Editing a nanobody against a Cytobacillus transcriptional regulator

The target, a Cytobacillus transcriptional regulator or possibly one domain of it: MTAIKHDVFQAIADPTRRHVLQLLSKEELSIAAISAYFPISRTAVVKHLHILSDANLVKSHRKGRENIYHINPEPLTEVSQWLHYYEQFWNNKLTKLKFIVENDKEE

The starting nanobody, numbered sequentially along its chain: QVQLVESGGGLAKPGGSLRLSCVATGTDFYPSFMGWYRQAPGKDRELVAEIITERKINYADSVKGRFTISRDDAKNAVYLQMSDLKSEDTAVYYCNIFTDIDEDGKVYFYDYWGQGTRVTVSS

Co-folded model of the target and the binder:
């Protein structure tokens, strides 16, 4: 059953949010530092981080007086599983052929 | 609990200057964004100036070149130096600070607002 607000596919659909995740995969950053990388408004940065946090794709911790964000890749396993379903579409023809070959051994 | 104390408003003549100050108390965190908004009679509240860092500052087009925002992180304070005041600048000015807080791996975003300080520009 679908979780109410943590749709990882919706969260990664936006190019800016994918770029934020890419930055956070390389280093931990405060919201101020993230904001400095993008020519977008504060409201847009906050919205992006809110969406990513709701999808559990980013987490944070306090460092001194700042809150520091980092990537949490765990929800991407759902994306990986979704992609594997469509790999089966391409692979089903190969699996079907293998099944035919292996079952010809009974003669 | 966070409280914002605003000062520096009042009456000014056209072409005059005022300096607004806002100090945040009751906080041990570093505000990520600080800024000033204003609301003129019969209008919606609008952004005047917002500062993230000294190098990342946003101004409304109507105040560029006339207003300067700055922040003092040691005091958790934000200032708005208003110069070349015009009658159109008449409004209630609100201090805003924004913070993000992590609690058990979930991030919460909070805006805090002052009570407002009135600025009147008239001959």
């Amino acid at each position: 059953m679908t979780a109410i607000k943590h749709d990882v596919f919706q969260a990664i659909a936006d190019p800016t949010r994918r770029h934020v995740l890419q930055l956070l995969s390389k280093e931990e950053l405060s919201i101020a530092a993230i904001s400095a990388y993008f020519p977008i408004s504060r409201t847009a940065v906050v919205k992006h981080l809110h969406i990513l946090s709701d999808a559990n794709l980013v987490k944070s911790h306090r460092k001194g007086r700042e809150n520091i964000y980092h990537i949490n890749p765990e929800p991407l396993t759902e994306v990986s599983q979704w992609l594997h379903y469509y790999e089966q579409f391409w692979n089903n023809k190969l699996t079907k052929l293998k099944f035919i070959v292996e079952n010809d051994k009974e003669e | 609990q966070v409280q914002l104390v605003e000062s520096g408003g009042g009456l000014a003549k056209p072409g005059g200057s005022l300096r607004l100050s806002c100090v945040a108390t009751g906080t041990d965190f570093y505000p990520s964004f600080m800024g000033w908004y204003r609301q003129a009679p019969g209008k919606d509240r609008e952004l005047v100036a917002e500062i993230i860092t000294e190098r990342k500052i946003n101004y409304a087009d109507s105040v560029k070149g006339r207003f300067t925002i700055s922040r003092d992180d040691a005091k958790n304070a934000v200032y708005l130096q208003m110069s070349d005041l015009k009658s159109e600048d008449t409004a209630v000015y609100y201090c805003n600070i924004f913070t993000d807080i992590d609690e058990d791996g979930k991030v919460y975003f909070y805006d805090y607002w002052g009570q407002g300080t009135r600025v009147t520009v008239s001959s």

Every structure and outcome here comes from computation, and no affinity has been measured.

The first variant is Asp100Gln, which is predicted to reduce binding sharply. In the starting design, Asp100 in the binder's CDR3 rests against the target's Ile31 and Tyr69 and hydrogen bonds to Asn67 and Tyr69. With glutamine, no reliable pose emerges. Glutamine can also hydrogen bond, but it is longer and uncharged, so the site may need the short reach of aspartate's carboxylate.

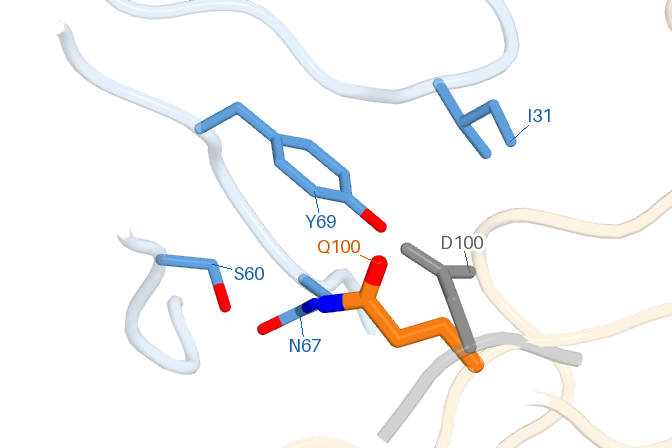
Asp100Gln overlaid on the earlier pose near Ile31, Asn67 and Tyr69, with the old side chain gray, the new one orange and target residues blue. The close-ups each come from a single predicted structure, whose polar contacts are dashed; only those that persist from model to model count as bonds in the text.

Relative to the working design, still the starting sequence, Glu50Trp+Gly105Phe makes a much poorer predicted binder. Glu50 in CDR2 lies against the target's helical Arg42 and forms a salt bridge with it, while Gly105 in CDR3 only grazes the target's Lys59. The variant cannot be placed with confidence. Both edits add bulk and one removes a charge pair, but this variant cannot separate their effects.

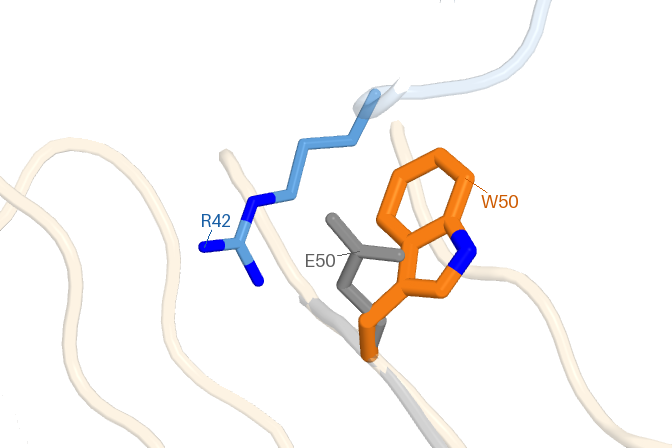
Glu50Trp overlaid on the earlier pose beside the target's Arg42.

Under Asp100Thr+Val107Tyr, modelled binding is far worse. Both positions are in CDR3 and originally touch Tyr69 on a target strand, Asp100 through a hydrogen bond and packing, Val107 through packing alone. The new complex is too uncertain to interpret. Threonine lacks the carboxylate and tyrosine is much larger than valine, so either could disturb this patch.

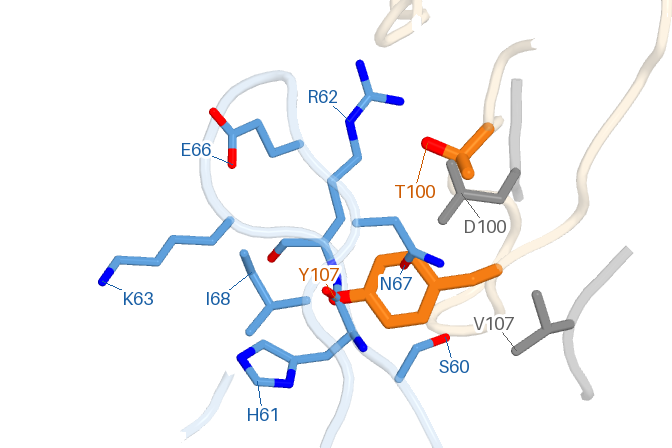
Asp100Thr and Val107Tyr overlaid on the earlier pose, with target residues including Ser60, Arg62 and Asn67.

Phe33His is a predicted setback. Phe33 in CDR1 packs against Ile31, Ser35 and Arg42 on the target's helices, and the histidine variant yields no dependable pose. Histidine keeps a flat ring but is smaller and more polar, and probably covers the isoleucine and the arginine's hydrocarbon stem less well.

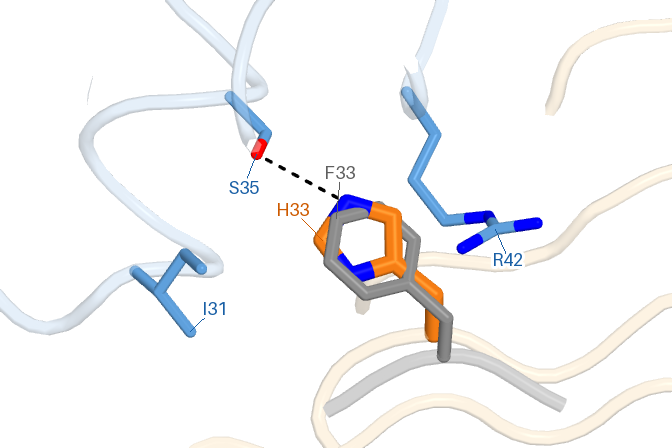
Phe33His near the target's Ile31, Ser35 and Arg42.

In this binder, Phe109Ile is expected to reduce binding. Phe109 in CDR3 lies across Val46, Leu49 and His50 on a target helix. Isoleucine is also hydrophobic, yet leaves the binding geometry unresolved. Spanning these three residues may take a broad ring rather than a short, branched side chain.

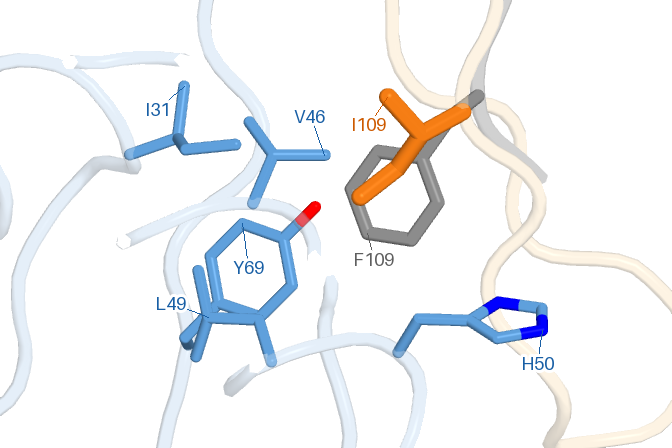
Phe109Ile near the target's Val46, Leu49 and His50.

Glu50Trp alone makes the nanobody a much poorer binder in the prediction. The glutamate's salt bridge and packing with the target's Arg42 give way to a complex with no trustworthy pose. This edit is therefore enough to account for the earlier pair's result, and Gly105Phe remains unjudged. Tryptophan can stack on arginine, but here the negative charge, the slimmer shape or both seem to matter more.

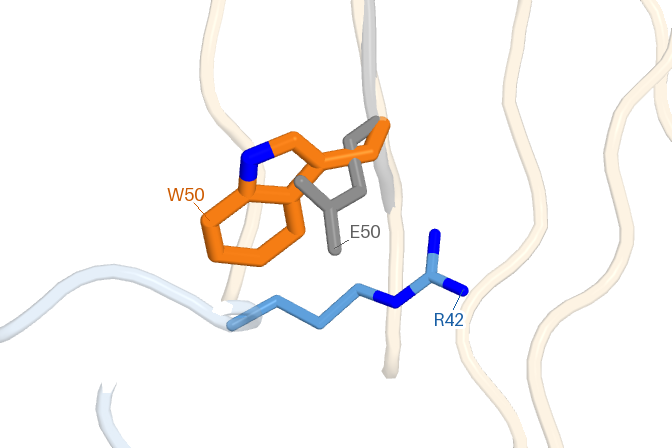
Glu50Trp as a single edit, overlaid on the earlier pose beside the target's Arg42.

With Phe98Pro, computed binding is far worse. Phe98 in CDR3 packs on the target's Arg42 and Val46, whereas the proline variant has no convincing placement. Proline reaches less far, restricts the backbone and lacks an amide hydrogen, so it could both give up the packing and distort the base of the loop.

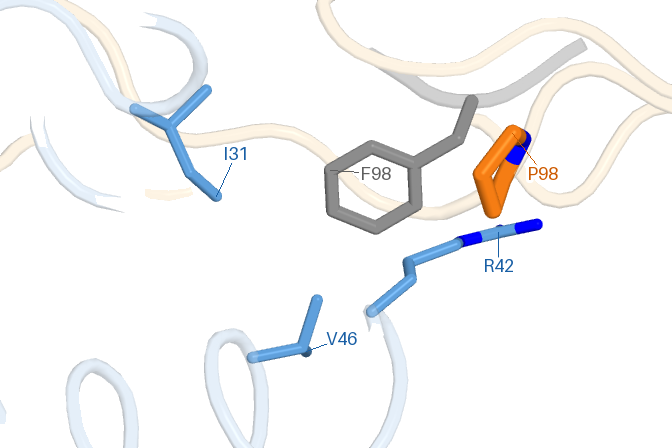
Phe98Pro overlaid on the earlier pose near the target's Ile31, Arg42 and Val46.

The prediction for Tyr30His+Asp100Ile is a large setback. Tyr30 in CDR1 rests on Arg65 in a target loop, and their backbones share a hydrogen bond. Isoleucine at binder position 100 cannot make the side-chain hydrogen bonds to the target's Asn67 and Tyr69. Again no pose is credible. The two effects cannot be separated, although all three variants that replace Asp100 fare badly.

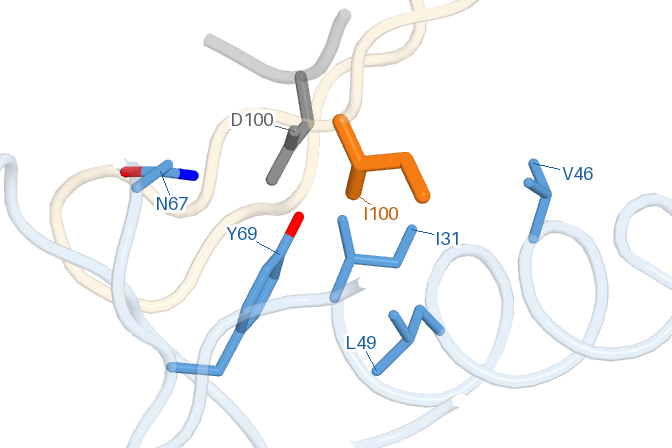
Asp100Ile overlaid on the earlier pose near the target's Ile31, Asn67 and Tyr69.

Val107Asp is predicted to reduce binding greatly. Valine offers the target's Tyr69 a small nonpolar surface, and with aspartate the model finds no firm arrangement. A carboxylate pressed against that ring would probably lose water without gaining a suitable partner.

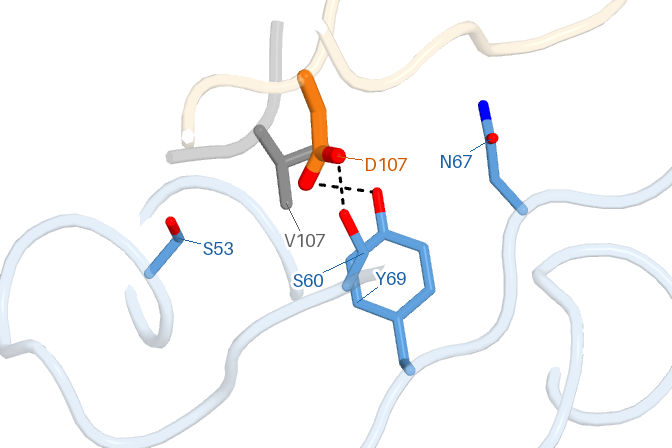
Val107Asp near the target's Ser53, Ser60 and Tyr69.

Compared with the working design, Ile101Thr gives a better predicted binder. This CDR3 position only brushes the target's Asn67, with either side chain. Elsewhere, the binder's Phe29 gains packing on the target's Glu66 and Asn67, while its Glu50 loses packing on Arg42. Threonine keeps the branching and may suit a largely exposed position, but the local contacts do not explain the gain. Ile101Thr enters the working design.

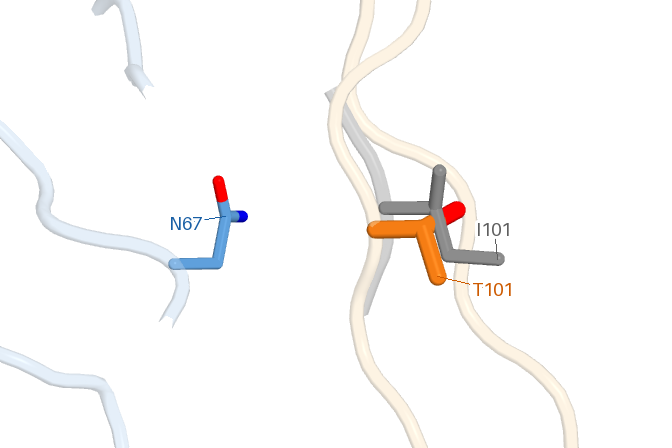
Ile101Thr beside the target's Asn67.

Under Val107Tyr, expected binding is far worse. Valine's contact with the target's Tyr69 is replaced by an unresolved complex, this time with Asp100 intact. Since both a large aromatic and a small acid do badly here, the position appears to need something compact and nonpolar.

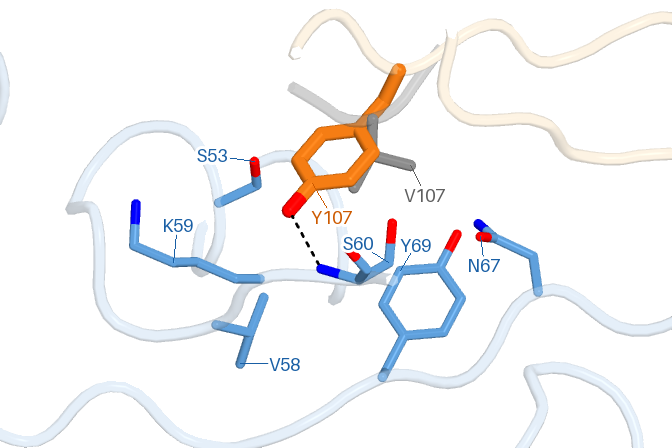
Val107Tyr near the target's Ser53, Val58, Ser60 and Tyr69.

Asp102Tyr comes out as a neutral change in the prediction. Asp102 in CDR3 hydrogen bonds to Ser60 on a target strand, while tyrosine instead packs on Lys59 and Ser60. The binder's Asp100 adds packing on the target's Asn67, and CDR1 gains one backbone hydrogen bond to Arg65 but loses another, along with some Phe29 packing. Ring contact plausibly offsets the lost bond to Ser60. The working design keeps Asp102.

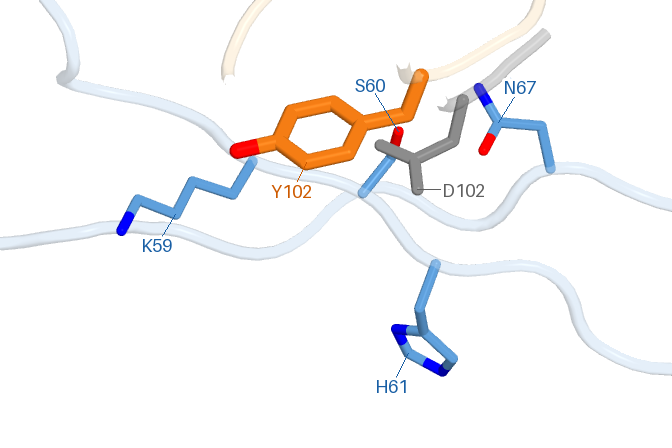
Asp102Tyr near the target's Lys59, Ser60 and His61.

In this binder, Phe98Trp+Gly105Glu reduces modelled binding. Phe98 packs only on the target's Val46 in the working design, and tryptophan reaches Arg42 too. Glu105 turns a glancing contact with the target's Lys59 into a salt bridge. CDR1 gains packing through Tyr30 and Phe33, but loses Asp28's backbone bond to the target's Arg65 and Phe29's packing on Arg62 and Glu66. The new contacts at the edited positions do not explain the decline, and neither edit can be singled out.

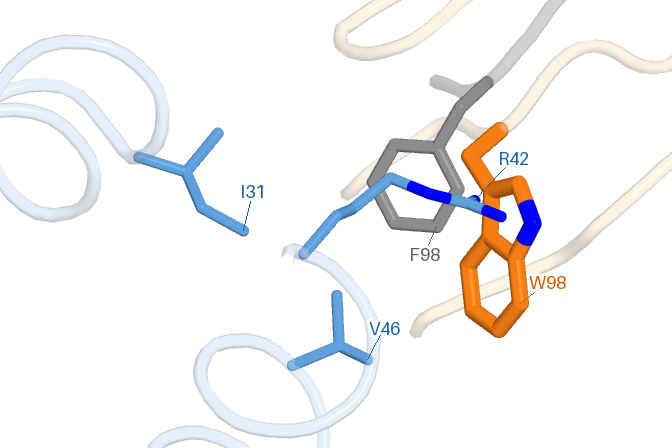
Phe98Trp near the target's Ile31, Arg42 and Val46.

Relative to the working design, Phe98Leu makes a better predicted binder. Leucine keeps the contact with the target's Val46 and adds Arg42. The same CDR1 contacts disappear as in the previous variant, so their loss does not by itself decide the outcome. Tryptophan touches the same two target residues, which suggests that fit matters, with a medium, flexible hydrophobe settling more easily than a ring. Phe98Leu joins Ile101Thr in the working design.

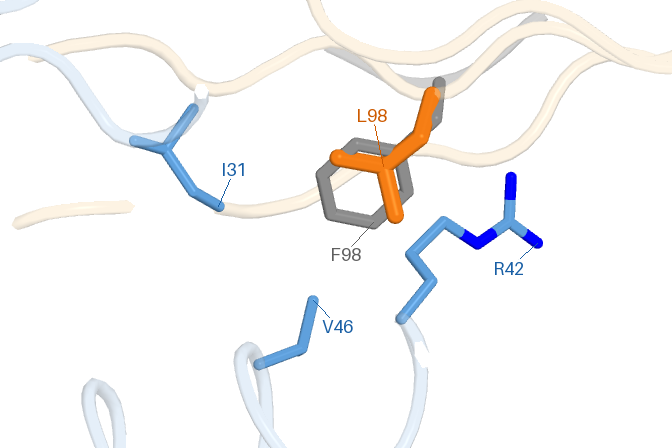
Phe98Leu near the target's Ile31, Arg42 and Val46.

With Asp102Tyr on this updated background, computed binding is essentially unaffected. Aspartate hydrogen bonds to the target's Ser60 and packs on Ser60 and His61, whereas tyrosine lies on Lys59 and Ser60. The binder's Phe29 gains packing on the target's Arg62, Arg65 and Glu66, while Phe33 loses Ile31 and Leu98 loses Val46. The exchange looks even, and the edit is not carried forward.

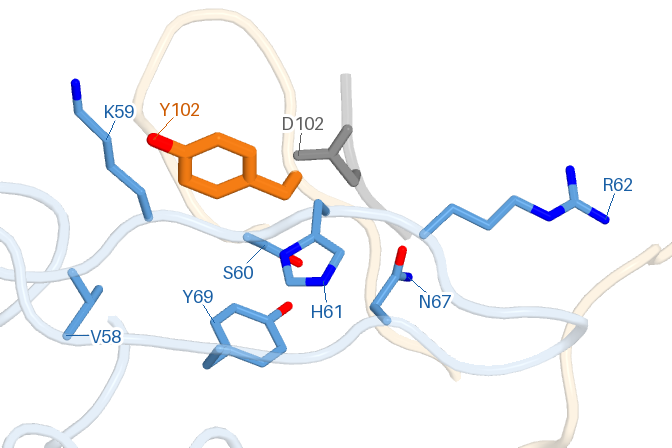
Asp102Tyr along the target's Lys59, Ser60 and His61.

Asp102Leu is a large predicted setback. Leucine retains only packing on the target's Ser60, giving up the hydrogen bond and the His61 contact. CDR1 gains contacts with the target's Arg62 and Arg65, and the binder's Lys56 loses packing on Ala36. Tyrosine also gives up the hydrogen bond at no apparent cost, so that loss is an incomplete explanation. Leucine may suffer because it offers neither a polar group nor tyrosine's contact with Lys59.

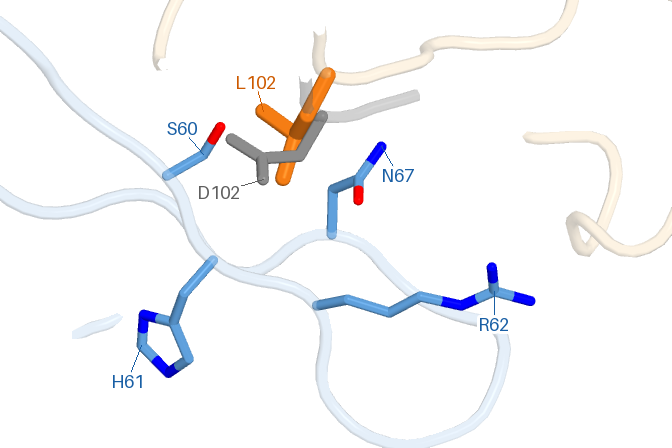
Asp102Leu near the target's Ser60 and His61.

In this binder, Ile52Val+Asp102Tyr boosts predicted binding. Valine in CDR2 keeps isoleucine's contact with the target's helical Ala32, and Tyr102 again trades the Ser60 hydrogen bond and His61 contact for packing on Lys59 and Ser60. The binder's Ser32, Phe33 and Glu50 gain packing on the target's Ile31, Val45 and Arg42 respectively, while Phe33 loses Ile31 and Leu98 loses Val46. Asp102Tyr alone is neutral, which points to Ile52Val or the combination, though valine is never tried alone. Its shorter side chain may let the binder settle against the helices. Both edits are kept.

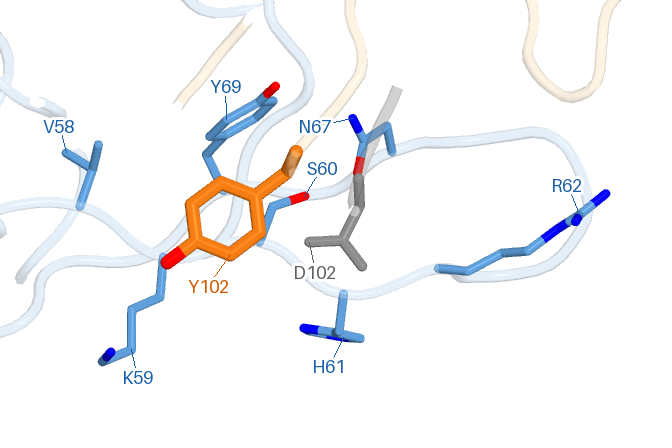
Asp102Tyr, from the paired variant, near the target's Lys59, Ser60 and His61.

The best design overall carries Ile52Val+Phe98Leu+Ile101Thr+Asp102Tyr. It is predicted to bind far better than the start, with moderate confidence in the modelled interface.

Its sequence is: QVQLVESGGGLAKPGGSLRLSCVATGTDFYPSFMGWYRQAPGKDRELVAEIVTERKINYADSVKGRFTISRDDAKNAVYLQMSDLKSEDTAVYYCNILTDTYEDGKVYFYDYWGQGTRVTVSS

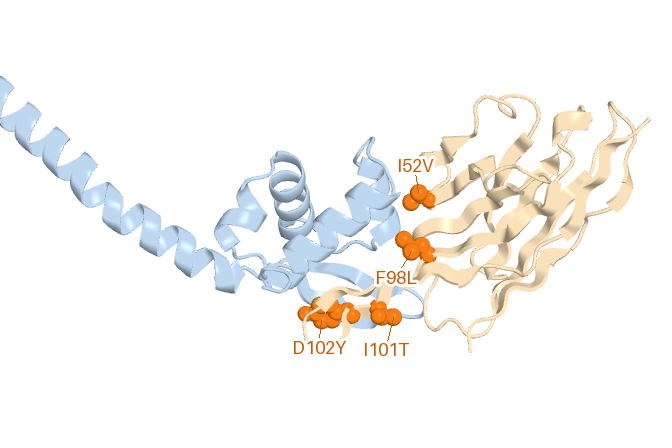
The whole final complex, with the target pale blue, the binder pale orange and the side chains that differ from the start as orange spheres.

The predictions favor a binder that surrounds the target's Arg42 with both charge and packing. Glu50 and Asp111 supply salt bridges, Asn96 a hydrogen bond, and Phe33 and Leu98 nonpolar cover. They also favor the broad ring of Phe109 across the target's Ile31, Val46, Leu49 and His50, the short carboxylate of Asp100 toward Asn67 and Tyr69, and compact, nonpolar Val107 against Tyr69. Binder residues 27 to 30 meet the target's Arg62 to Asn67 stretch, and Lys56 hydrogen bonds to the backbone of Ser35, Phe38 and Ile40, although no single edit tests those contacts.

At the margins, the predictions favor threonine at binder position 101, accept aspartate or tyrosine at 102, and prefer valine at 52 in the company of Tyr102. They argue against replacing Asp100, and against tryptophan at 50, histidine at 33, proline at 98, leucine at 102, aspartate or tyrosine at 107, and isoleucine at 109.